The binder studied here, a nanobody, covers a stretch of β-sheet and its bordering loops on CyaY, an iron-sulfur cluster assembly protein from Gammaproteobacteria. Every structure and outcome below is a prediction, and none rests on a binding measurement.

Target sequence: MNEARFHDLVDALQQQVEDAFDDSDLDLDLENAGGVLTVRFENGSQLILSRQAPLRQLWVAAKSGGFHFDYDEASGLWRHDGSQEPLGALLNRATLEQGGEDVEFPGL

Starting nanobody: EVQLVESGGGLVQPGGSLTLSCAASGFTGTVYMNAWYRQAPGKKRELVAGIESWGKTYYMDSVKGRFTISRDNAKNSVYLQMNSLRAEDTAVYYCARVDRDYGRGLVLIHWGQGTLVTVSS

Predicted complex (target, then binder):
């Protein structure tokens, strides 16, 4: 995967995440600066989606830790590089833990 | 109050070297990652180098082999050794820290104020 395609894929996933949060009942702030998407929950805690272009990986920081995801071309999903868990599952758990709401992330 | 302060920027000739420092103060928590970003005039901020809590490092392709990120936990500081500098390395350099505090367990990204690096004849 070339760098331009990587950034396009991350831009798309970050937009899907923003859309899912916009459709939720959560009171939160979204910021995208330098390709880093920051979701700030009401208590001030953040869920952070950073792109590691040298590795072609998405990095996610949540209360439970930091996680690396690879884009899987066969499924069209971002998957954890160890467990193969879809990104949407981690985001759902992190949002419940940090934001108190069960938010679905369609297509992730 | 938590604070990240960059230092070590300046004017240097092509081929020269600089060491950037990022001093952290007031933090109580577990570091997930430290990173250096840069932003040239009229361009988007971009990741230059990162170091994760367990020591894994990574670099943007254009700086690989020239720049080295390191961390000194005893001094609460992160460094970027910049060798073989080129005109295209001219930018404001920002350190960033992603951590989880011990108190409330909040996950946060923190940014420094930036230090200017100018590479010019």
């Amino acid at each position: 995967m070339n760098e331009a395609r990587f950034h396009d894929l991350v831009d798309a996933l970050q937009q899907q995440v923003e859309d899912a949060f916009d459709d939720s009942d959560l009171d939160l702030d979204l910021e995208n600066a330098g390709g880093v998407l920051t979701v700030r929950f009401e208590n001030g805690s953040q869920l952070i989606l950073s792109r590691q272009a040298p590795l072609r990986q998405l990095w996610v920081a949540a209360k439970s830790g930091g996680f690396h995801f690879d884009y899987d071309e066969a499924s069209g999903l971002w998957r954890h590089d160890g467990s193969q868990e879809p990104l949407g599952a981690l985001l759902n758990r992190a949002t419940l833990e940090q934001g108190g709401e069960d938010v679905e992330f369609p297509g992730l | 109050e938590v604070q990240l302060v960059e230092s070590g920027g300046g004017l240097v000739q092509p081929g020269g070297s600089l060491t950037l420092s990022c001093a952290a103060s007031g933090f109580t928590g577990t570091v997930y990652m430290n990173a250096w970003y840069r932003q040239a005039p009229g361009k988007k901020r971009e990741l230059v180098a990162g170091i994760e809590s367990w020591g894994k490092t990574y670099y943007m392709d254009s700086v690989k082999g020239r720049f080295t990120i390191s961390r000194d936990n005893a001094k609460n500081s992160v460094y970027l050794q910049m060798n073989s500098l080129r005109a295209e390395d001219t930018a404001v350099y920002y350190c960033a820290r992603v951590d989880r505090d011990y108190g409330r367990g909040l996950v946060l990204i923190h940014w420094g104020q930036g230090t200017l690096v100018t590479v010019s004849s």

Residues are numbered sequentially along each chain, not by an antibody scheme. All changes are in the binder, and each trial is built on and compared with the running best, initially the starting design.

Trial 1. Binder Met33 in CDR1 rests against target Trp59, while binder Tyr59 in CDR2 only grazes target Pro54. What does M33V+Y59F do?

Result: The pair is predicted to be highly deleterious. No reliable complex emerges. Valine may be too short to reach the tryptophan, though neither change is tested alone.

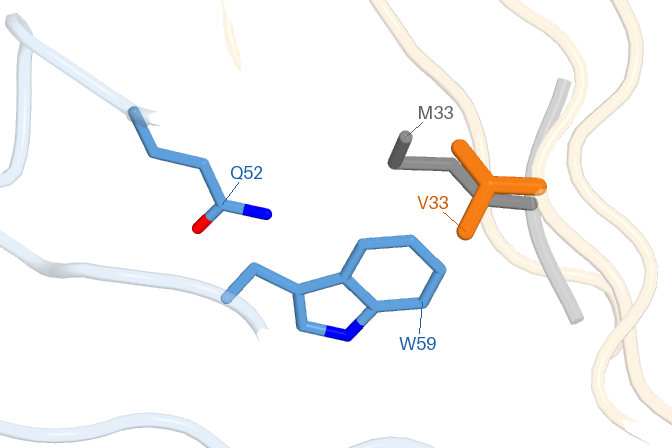
M33V, overlaid on the earlier pose near target Gln52 and Trp59, with the old side chain gray, the new one orange and target residues blue. Each close-up shows one of several predicted models, with close polar atoms joined by dashes; some don't hold up in repeat predictions, and the text doesn't count them.

Trial 2. In CDR3, Val107 makes backbone hydrogen bonds to target Ser45 and Gln46 and nestles against Gln46, Ala61, Ala62 and Lys63. Binder Ile109 touches target Ile48 and bonds through its backbone to Gln46. How does V107H+I109Y fare?

Result: It ranks far lower. The model cannot place the binder with confidence, perhaps because bulky rings crowd a segment that runs close to the target's backbone.

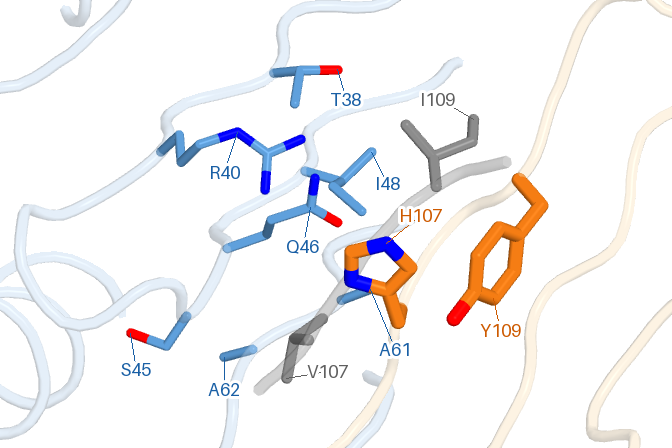
V107H+I109Y near target Ser45, Gln46, Ile48 and Ala61.

Trial 3. Tyr32 in CDR1 lies against target Trp59, Ala61 and Gly65 and hydrogen-bonds to the backbone of Ala62 and Lys63. What follows from Y32L?

Result: This change is predicted to impair binding severely. Leucine keeps only the Trp59 contact, and binder Arg100 and Val107 also lose interactions. Lacking the ring and hydroxyl, it probably cannot bridge the target's sheet and loop.

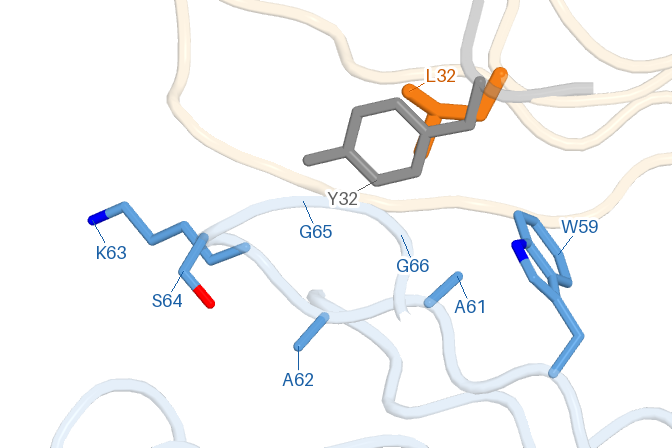
Y32L beside target Trp59 and Ala61 through Gly66.

Trial 4. Arg100 in CDR3 lies along target Lys63 and bonds to its backbone, despite their like charges. Binder Tyr59 skims target Pro54. Where does Y59I+R100Q rank?

Result: It ranks far lower. With no dependable pose, the cause is uncertain, although glutamine may lack the reach of arginine.

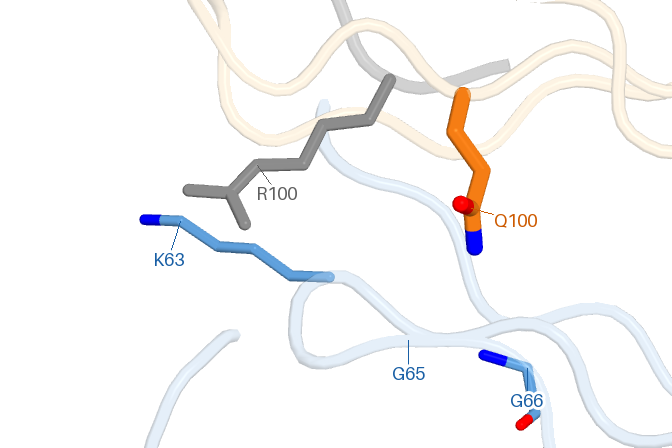
R100Q near target Lys63, Gly65 and Gly66.

Trial 5. Trp54 in CDR2 has no lasting contact with the target, while binder Ile109 meets target Ile48 and Gln46. What is the effect of W54D+I109F?

Result: The pair is predicted to be beneficial, and the variant becomes the running best. Phe109 keeps the backbone bond to target Gln46 and covers Val36 and Thr38 as well as Ile48. Elsewhere, binder Arg45 reaches target Gly34, and binder Glu52 bonds to target Gln52. Wider coverage of the sheet is a plausible reason, but a contribution from Asp54, which makes no steady contact, cannot be excluded.

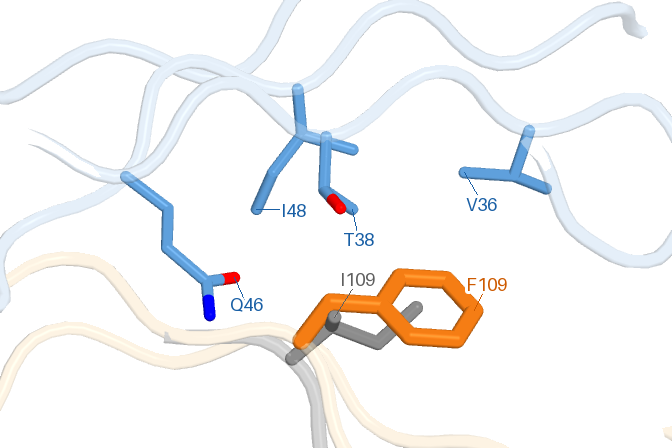
I109F over target Val36, Thr38, Gln46 and Ile48.

Trial 6. Val98 in CDR3 sits against target Ile48 and Trp59. How does V98M compare?

Result: The variant is predicted to bind much worse. It yields no trustworthy pose, and the longer side chain may simply not fit against the sheet.

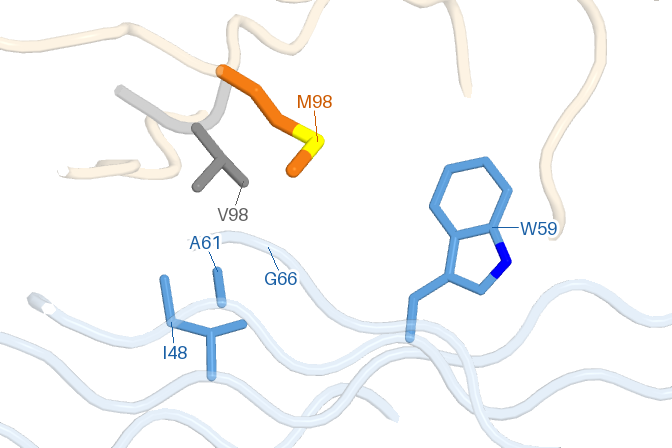
V98M near target Ile48, Trp59 and Ala61.

Trial 7. Gly105 in CDR3 brushes target Lys63, and binder Val107 tucks against target Ala61, Ala62 and Lys63 while its backbone bonds to Ser45 and Gln46. What happens with G105Y+V107Y?

Result: Together they are predicted to be very damaging. The binder's placement becomes uncertain. As in trial 2, a ring at position 107 may overfill the space, though neither trial isolates it.

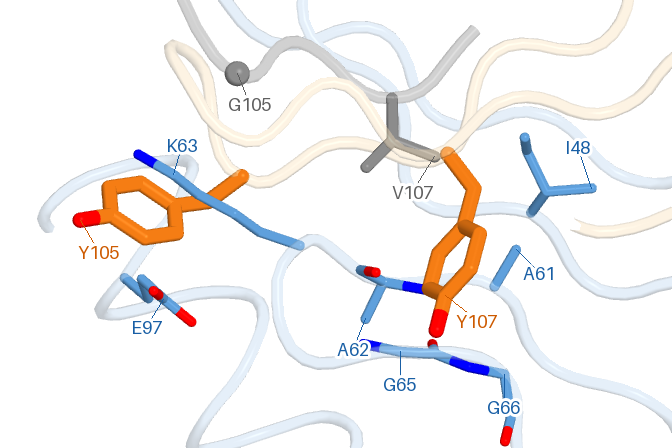
G105Y+V107Y, overlaid on the earlier pose near target Ala61, Ala62 and Lys63.

Trial 8. Binder Tyr32 spans target Trp59 and the Lys63 loop, and binder Phe109 covers target Val36, Thr38 and Ile48. What does Y32L+F109L do?

Result: It ranks lower. Leu32 touches only target Trp59, while Leu109 retains target Ile48 and the Gln46 bond but gives up Val36 and Thr38. New CDR3 hydrogen bonds to target Ser45 and Ser64 apparently do not make up for the missing rings.

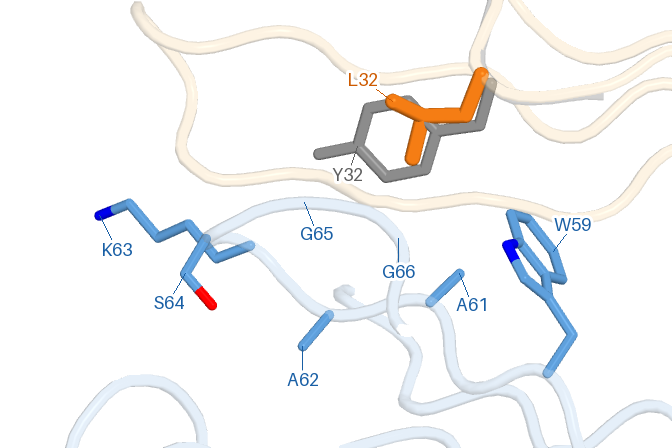
Y32L with target Trp59, Ala61, Lys63 and Gly65.

Trial 9. Binder Tyr32 offers a ring to target Trp59 and hydrogen bonds to the backbone of Ala62 and Lys63. How does Y32W fare?

Result: Binding is predicted to be much worse. Tryptophan touches target Ala61 and Gly65 but loses Trp59 and the hydrogen bonds, and binder Val107 also sheds contacts. Aromatic character alone seems insufficient without tyrosine's shape and hydroxyl.

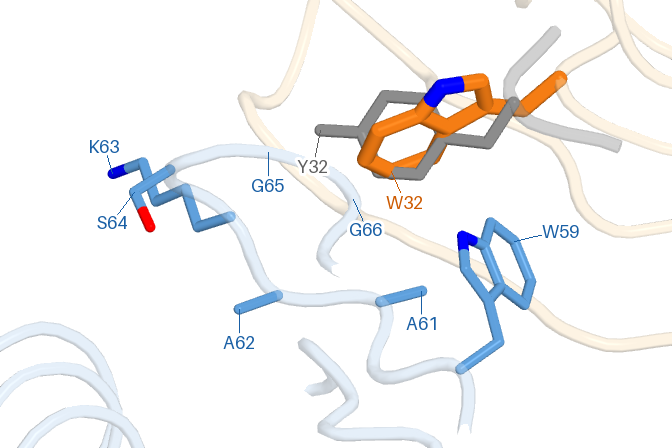
Y32W beside target Trp59 and Ala61 through Gly66.

Trial 10. Binder Gly105 makes only glancing contact with target Lys63. What is the effect of G105D?

Result: It is predicted to improve binding and is carried forward. Asp105 lies against target Lys63, forming a salt bridge and a hydrogen bond from its own backbone. Binder Tyr32 also gains a bond to the backbone of target Gly65. The negative charge probably suits a lysine that already has binder Arg100 nearby.

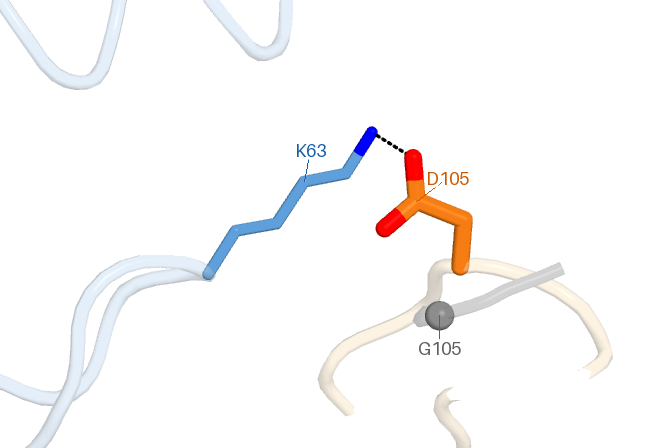
G105D next to target Lys63.

Trial 11. Binder Asp105 pairs with target Lys63, and its neighbor Leu106 leans on target Ser45. Where does D105E+L106P rank?

Result: It ranks far below the running best. No convincing complex is modelled. Proline could distort the backbone leading into binder Val107, or the longer glutamate could misplace the charge.

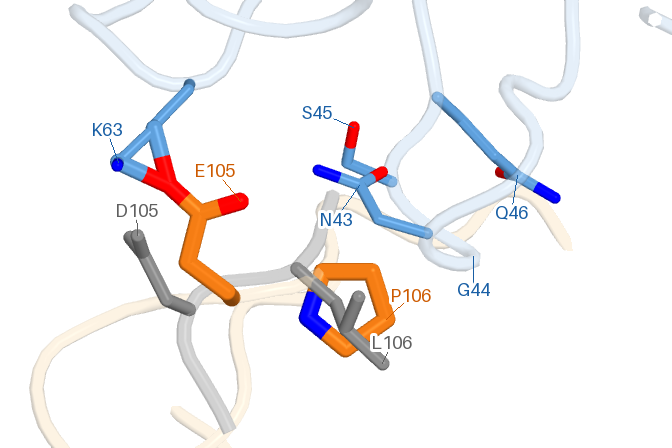
D105E+L106P near target Asn43 through Gln46 and Lys63.

Trial 12. Tyr58 in CDR2 hydrogen-bonds to target Gln52 and rests against it, Pro54 and Leu55. What follows from Y58Q?

Result: The change is predicted to be advantageous and joins the running best. Glutamine keeps the hydrogen bond and the contacts with target Gln52 and Leu55, but not Pro54. The ring appears dispensable, although the contacts do not explain the gain.

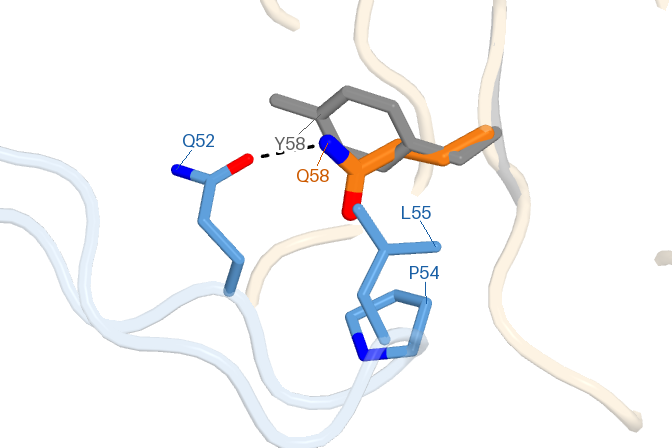
Y58Q beside target Gln52, Pro54 and Leu55.

Trial 13. Binder Tyr32 now bonds to the backbone of target Ala62, Lys63 and Gly65, and binder Leu106 touches target Ser45. How does Y32N+L106Q compare?

Result: The pair is predicted to be strongly deleterious. The pose is unreliable. Asparagine is probably too short to replace tyrosine's bonds, and the share due to L106Q is unknown.

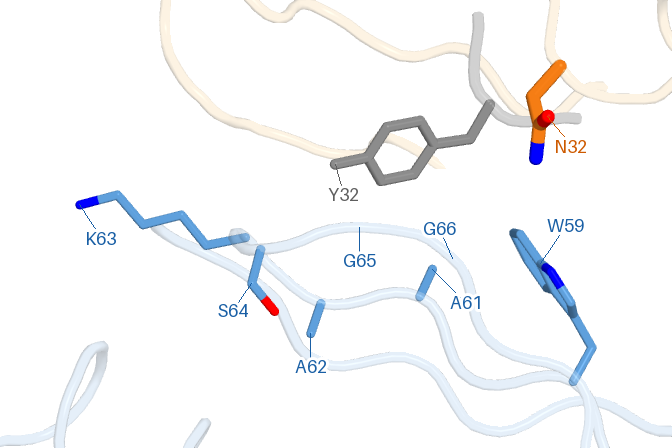
Y32N near target Trp59 and Ala61 through Gly66.

Trial 14. Besides making those bonds, binder Tyr32 fits against target Trp59, Ala61 and Gly65. What does Y32V do?

Result: The variant ranks far lower. It cannot be docked with confidence, plausibly because valine supplies neither a broad face nor a hydrogen-bonding tip.

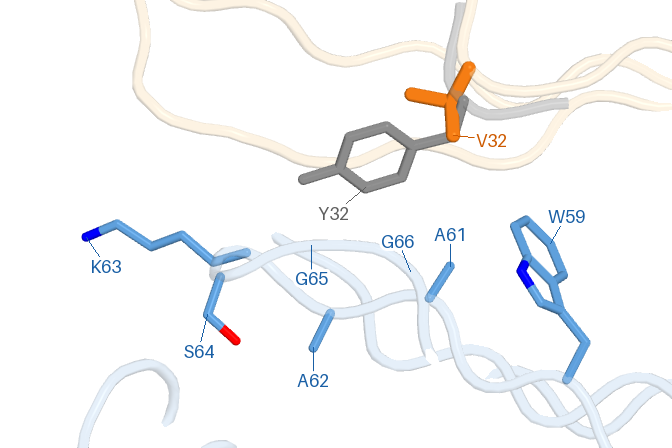
Y32V with target Trp59, Ala61, Lys63 and Gly65.

Trial 15. Binder Gln58 engages target Gln52 and Leu55, while binder Arg100 lies along target Lys63 and bonds to its backbone. What happens with Q58Y+R100F?

Result: These changes are predicted to impair binding greatly. Tyr58 makes the same contacts as glutamine. Phe100 still touches target Lys63 but lacks the hydrogen bond, and binder Tyr32 loses its bond to target Gly65. These losses may add to the cost of undoing trial 12.

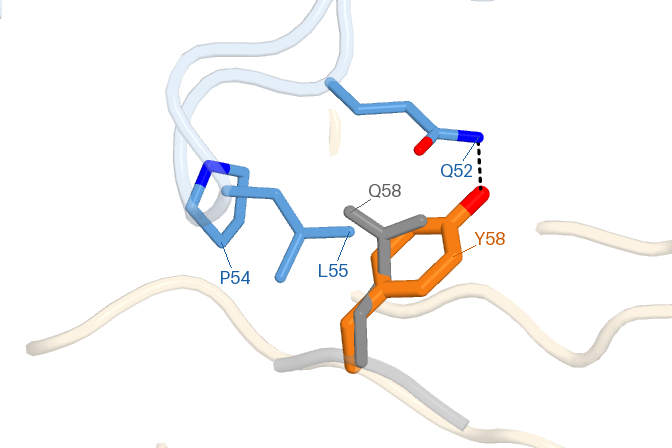
Q58Y beside target Gln52, Pro54 and Leu55.

Trial 16. Binder Val98 now touches just target Trp59, and binder Arg100 holds the backbone of target Lys63. How does V98I+R100Y fare?

Result: It is predicted to bind far worse. Ile98 keeps the tryptophan contact, while Tyr100 meets the lysine without bonding to it. Binder Tyr32 and Asp105 each lose a hydrogen bond, and binder Phe109 leaves target Thr38, suggesting that the disturbance spreads across the interface.

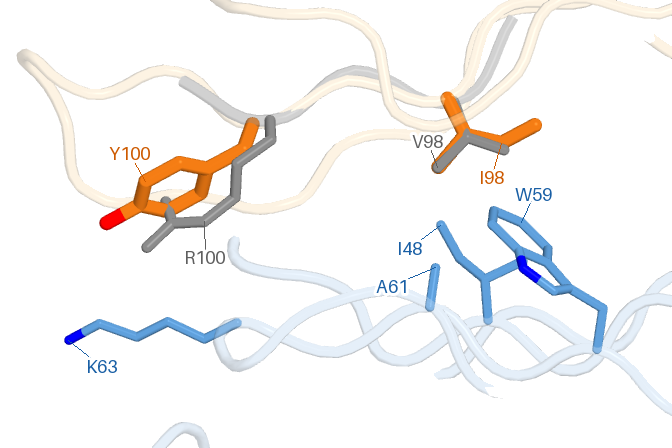
V98I+R100Y near target Ile48, Trp59, Ala61 and Lys63.

Trial 17. Binder Phe109 lies over target Val36, Thr38 and Ile48, with its backbone bonded to Gln46. What is the effect of F109Y?

Result: The change is predicted to be severely damaging. No credible pose remains. Tyrosine adds only a hydroxyl, which may find neither room nor a partner on this largely nonpolar patch.

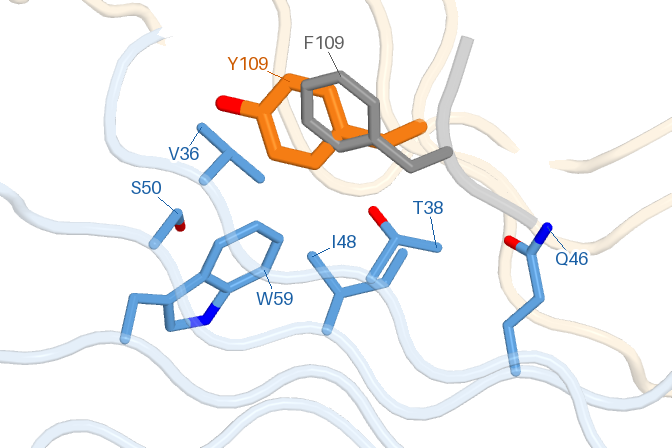
F109Y over target Val36, Thr38, Ile48 and Ser50.

Trial 18. Binder Val98 abuts target Trp59. Where does V98I rank on its own?

Result: It ranks lower. Isoleucine reaches target Ile48 as well as Trp59, so lost contact is not the explanation. As with methionine, extra bulk may crowd the site. The steeper fall in trial 16 suggests that R100Y carries its own cost.

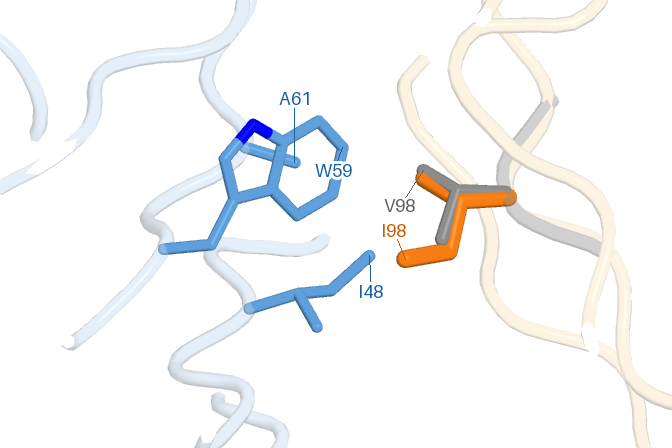
V98I near target Ile48, Trp59 and Ala61.

Trial 19. Binder Tyr32 links target Trp59 to the backbone of Ala62, Lys63 and Gly65. What follows from Y32Q?

Result: The variant is predicted to bind much worse. Glutamine only grazes target Trp59, and binder Asp105 and Val107 lose hydrogen bonds to target Lys63 and Ser45, respectively. Tyrosine probably helps seat CDR3 in addition to making its own contacts.

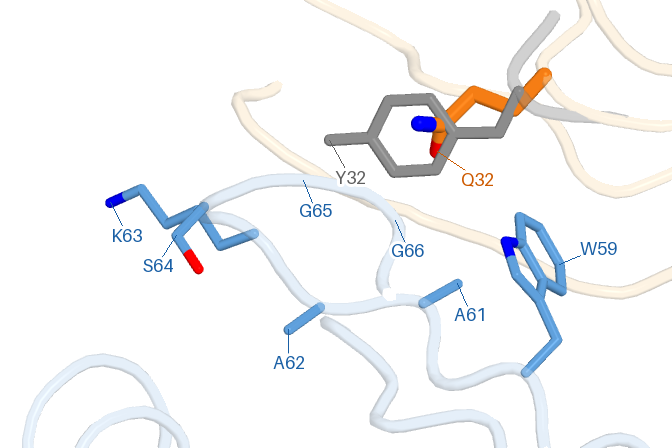
Y32Q beside target Trp59 and Ala61 through Gly66.

The best design overall is that of trial 12, which carries W54D+Y58Q+G105D+I109F and is predicted to bind far better than the start.

Final sequence: EVQLVESGGGLVQPGGSLTLSCAASGFTGTVYMNAWYRQAPGKKRELVAGIESDGKTQYMDSVKGRFTISRDNAKNSVYLQMNSLRAEDTAVYYCARVDRDYGRDLVLFHWGQGTLVTVSS

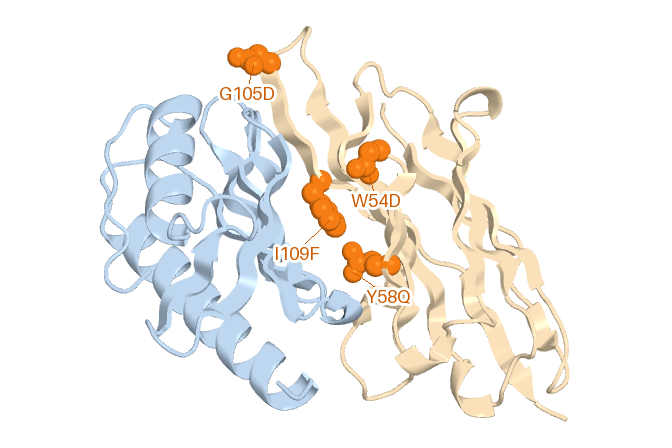
The final complex, with the target pale blue, the binder pale orange and side chains that differ from the start as orange spheres.

On this face of CyaY, the predictions favor an interface carried by binder Tyr32 and CDR3. Tyrosine at position 32 joins target Trp59 to the backbone around Lys63, and every replacement tried, whether aliphatic, polar or aromatic, ranks lower. Phenylalanine is the preferred residue at binder position 109, over target Val36, Thr38 and Ile48. Compact valines suit binder positions 98 and 107, the latter pairing its backbone with target Gln46, though the evidence at 107 comes only from combined changes.

Around this core, the predictions favor polar side chains: aspartate at 105 for the charge of target Lys63, arginine at 100 for that lysine's backbone, and glutamine at 58 beside target Gln52. Binder Asp54 is retained without an evident role. The predictions argue against extra bulk at 98, a hydroxyl on the ring at 109 and, less certainly, rings at 100 or 107 and proline at 106.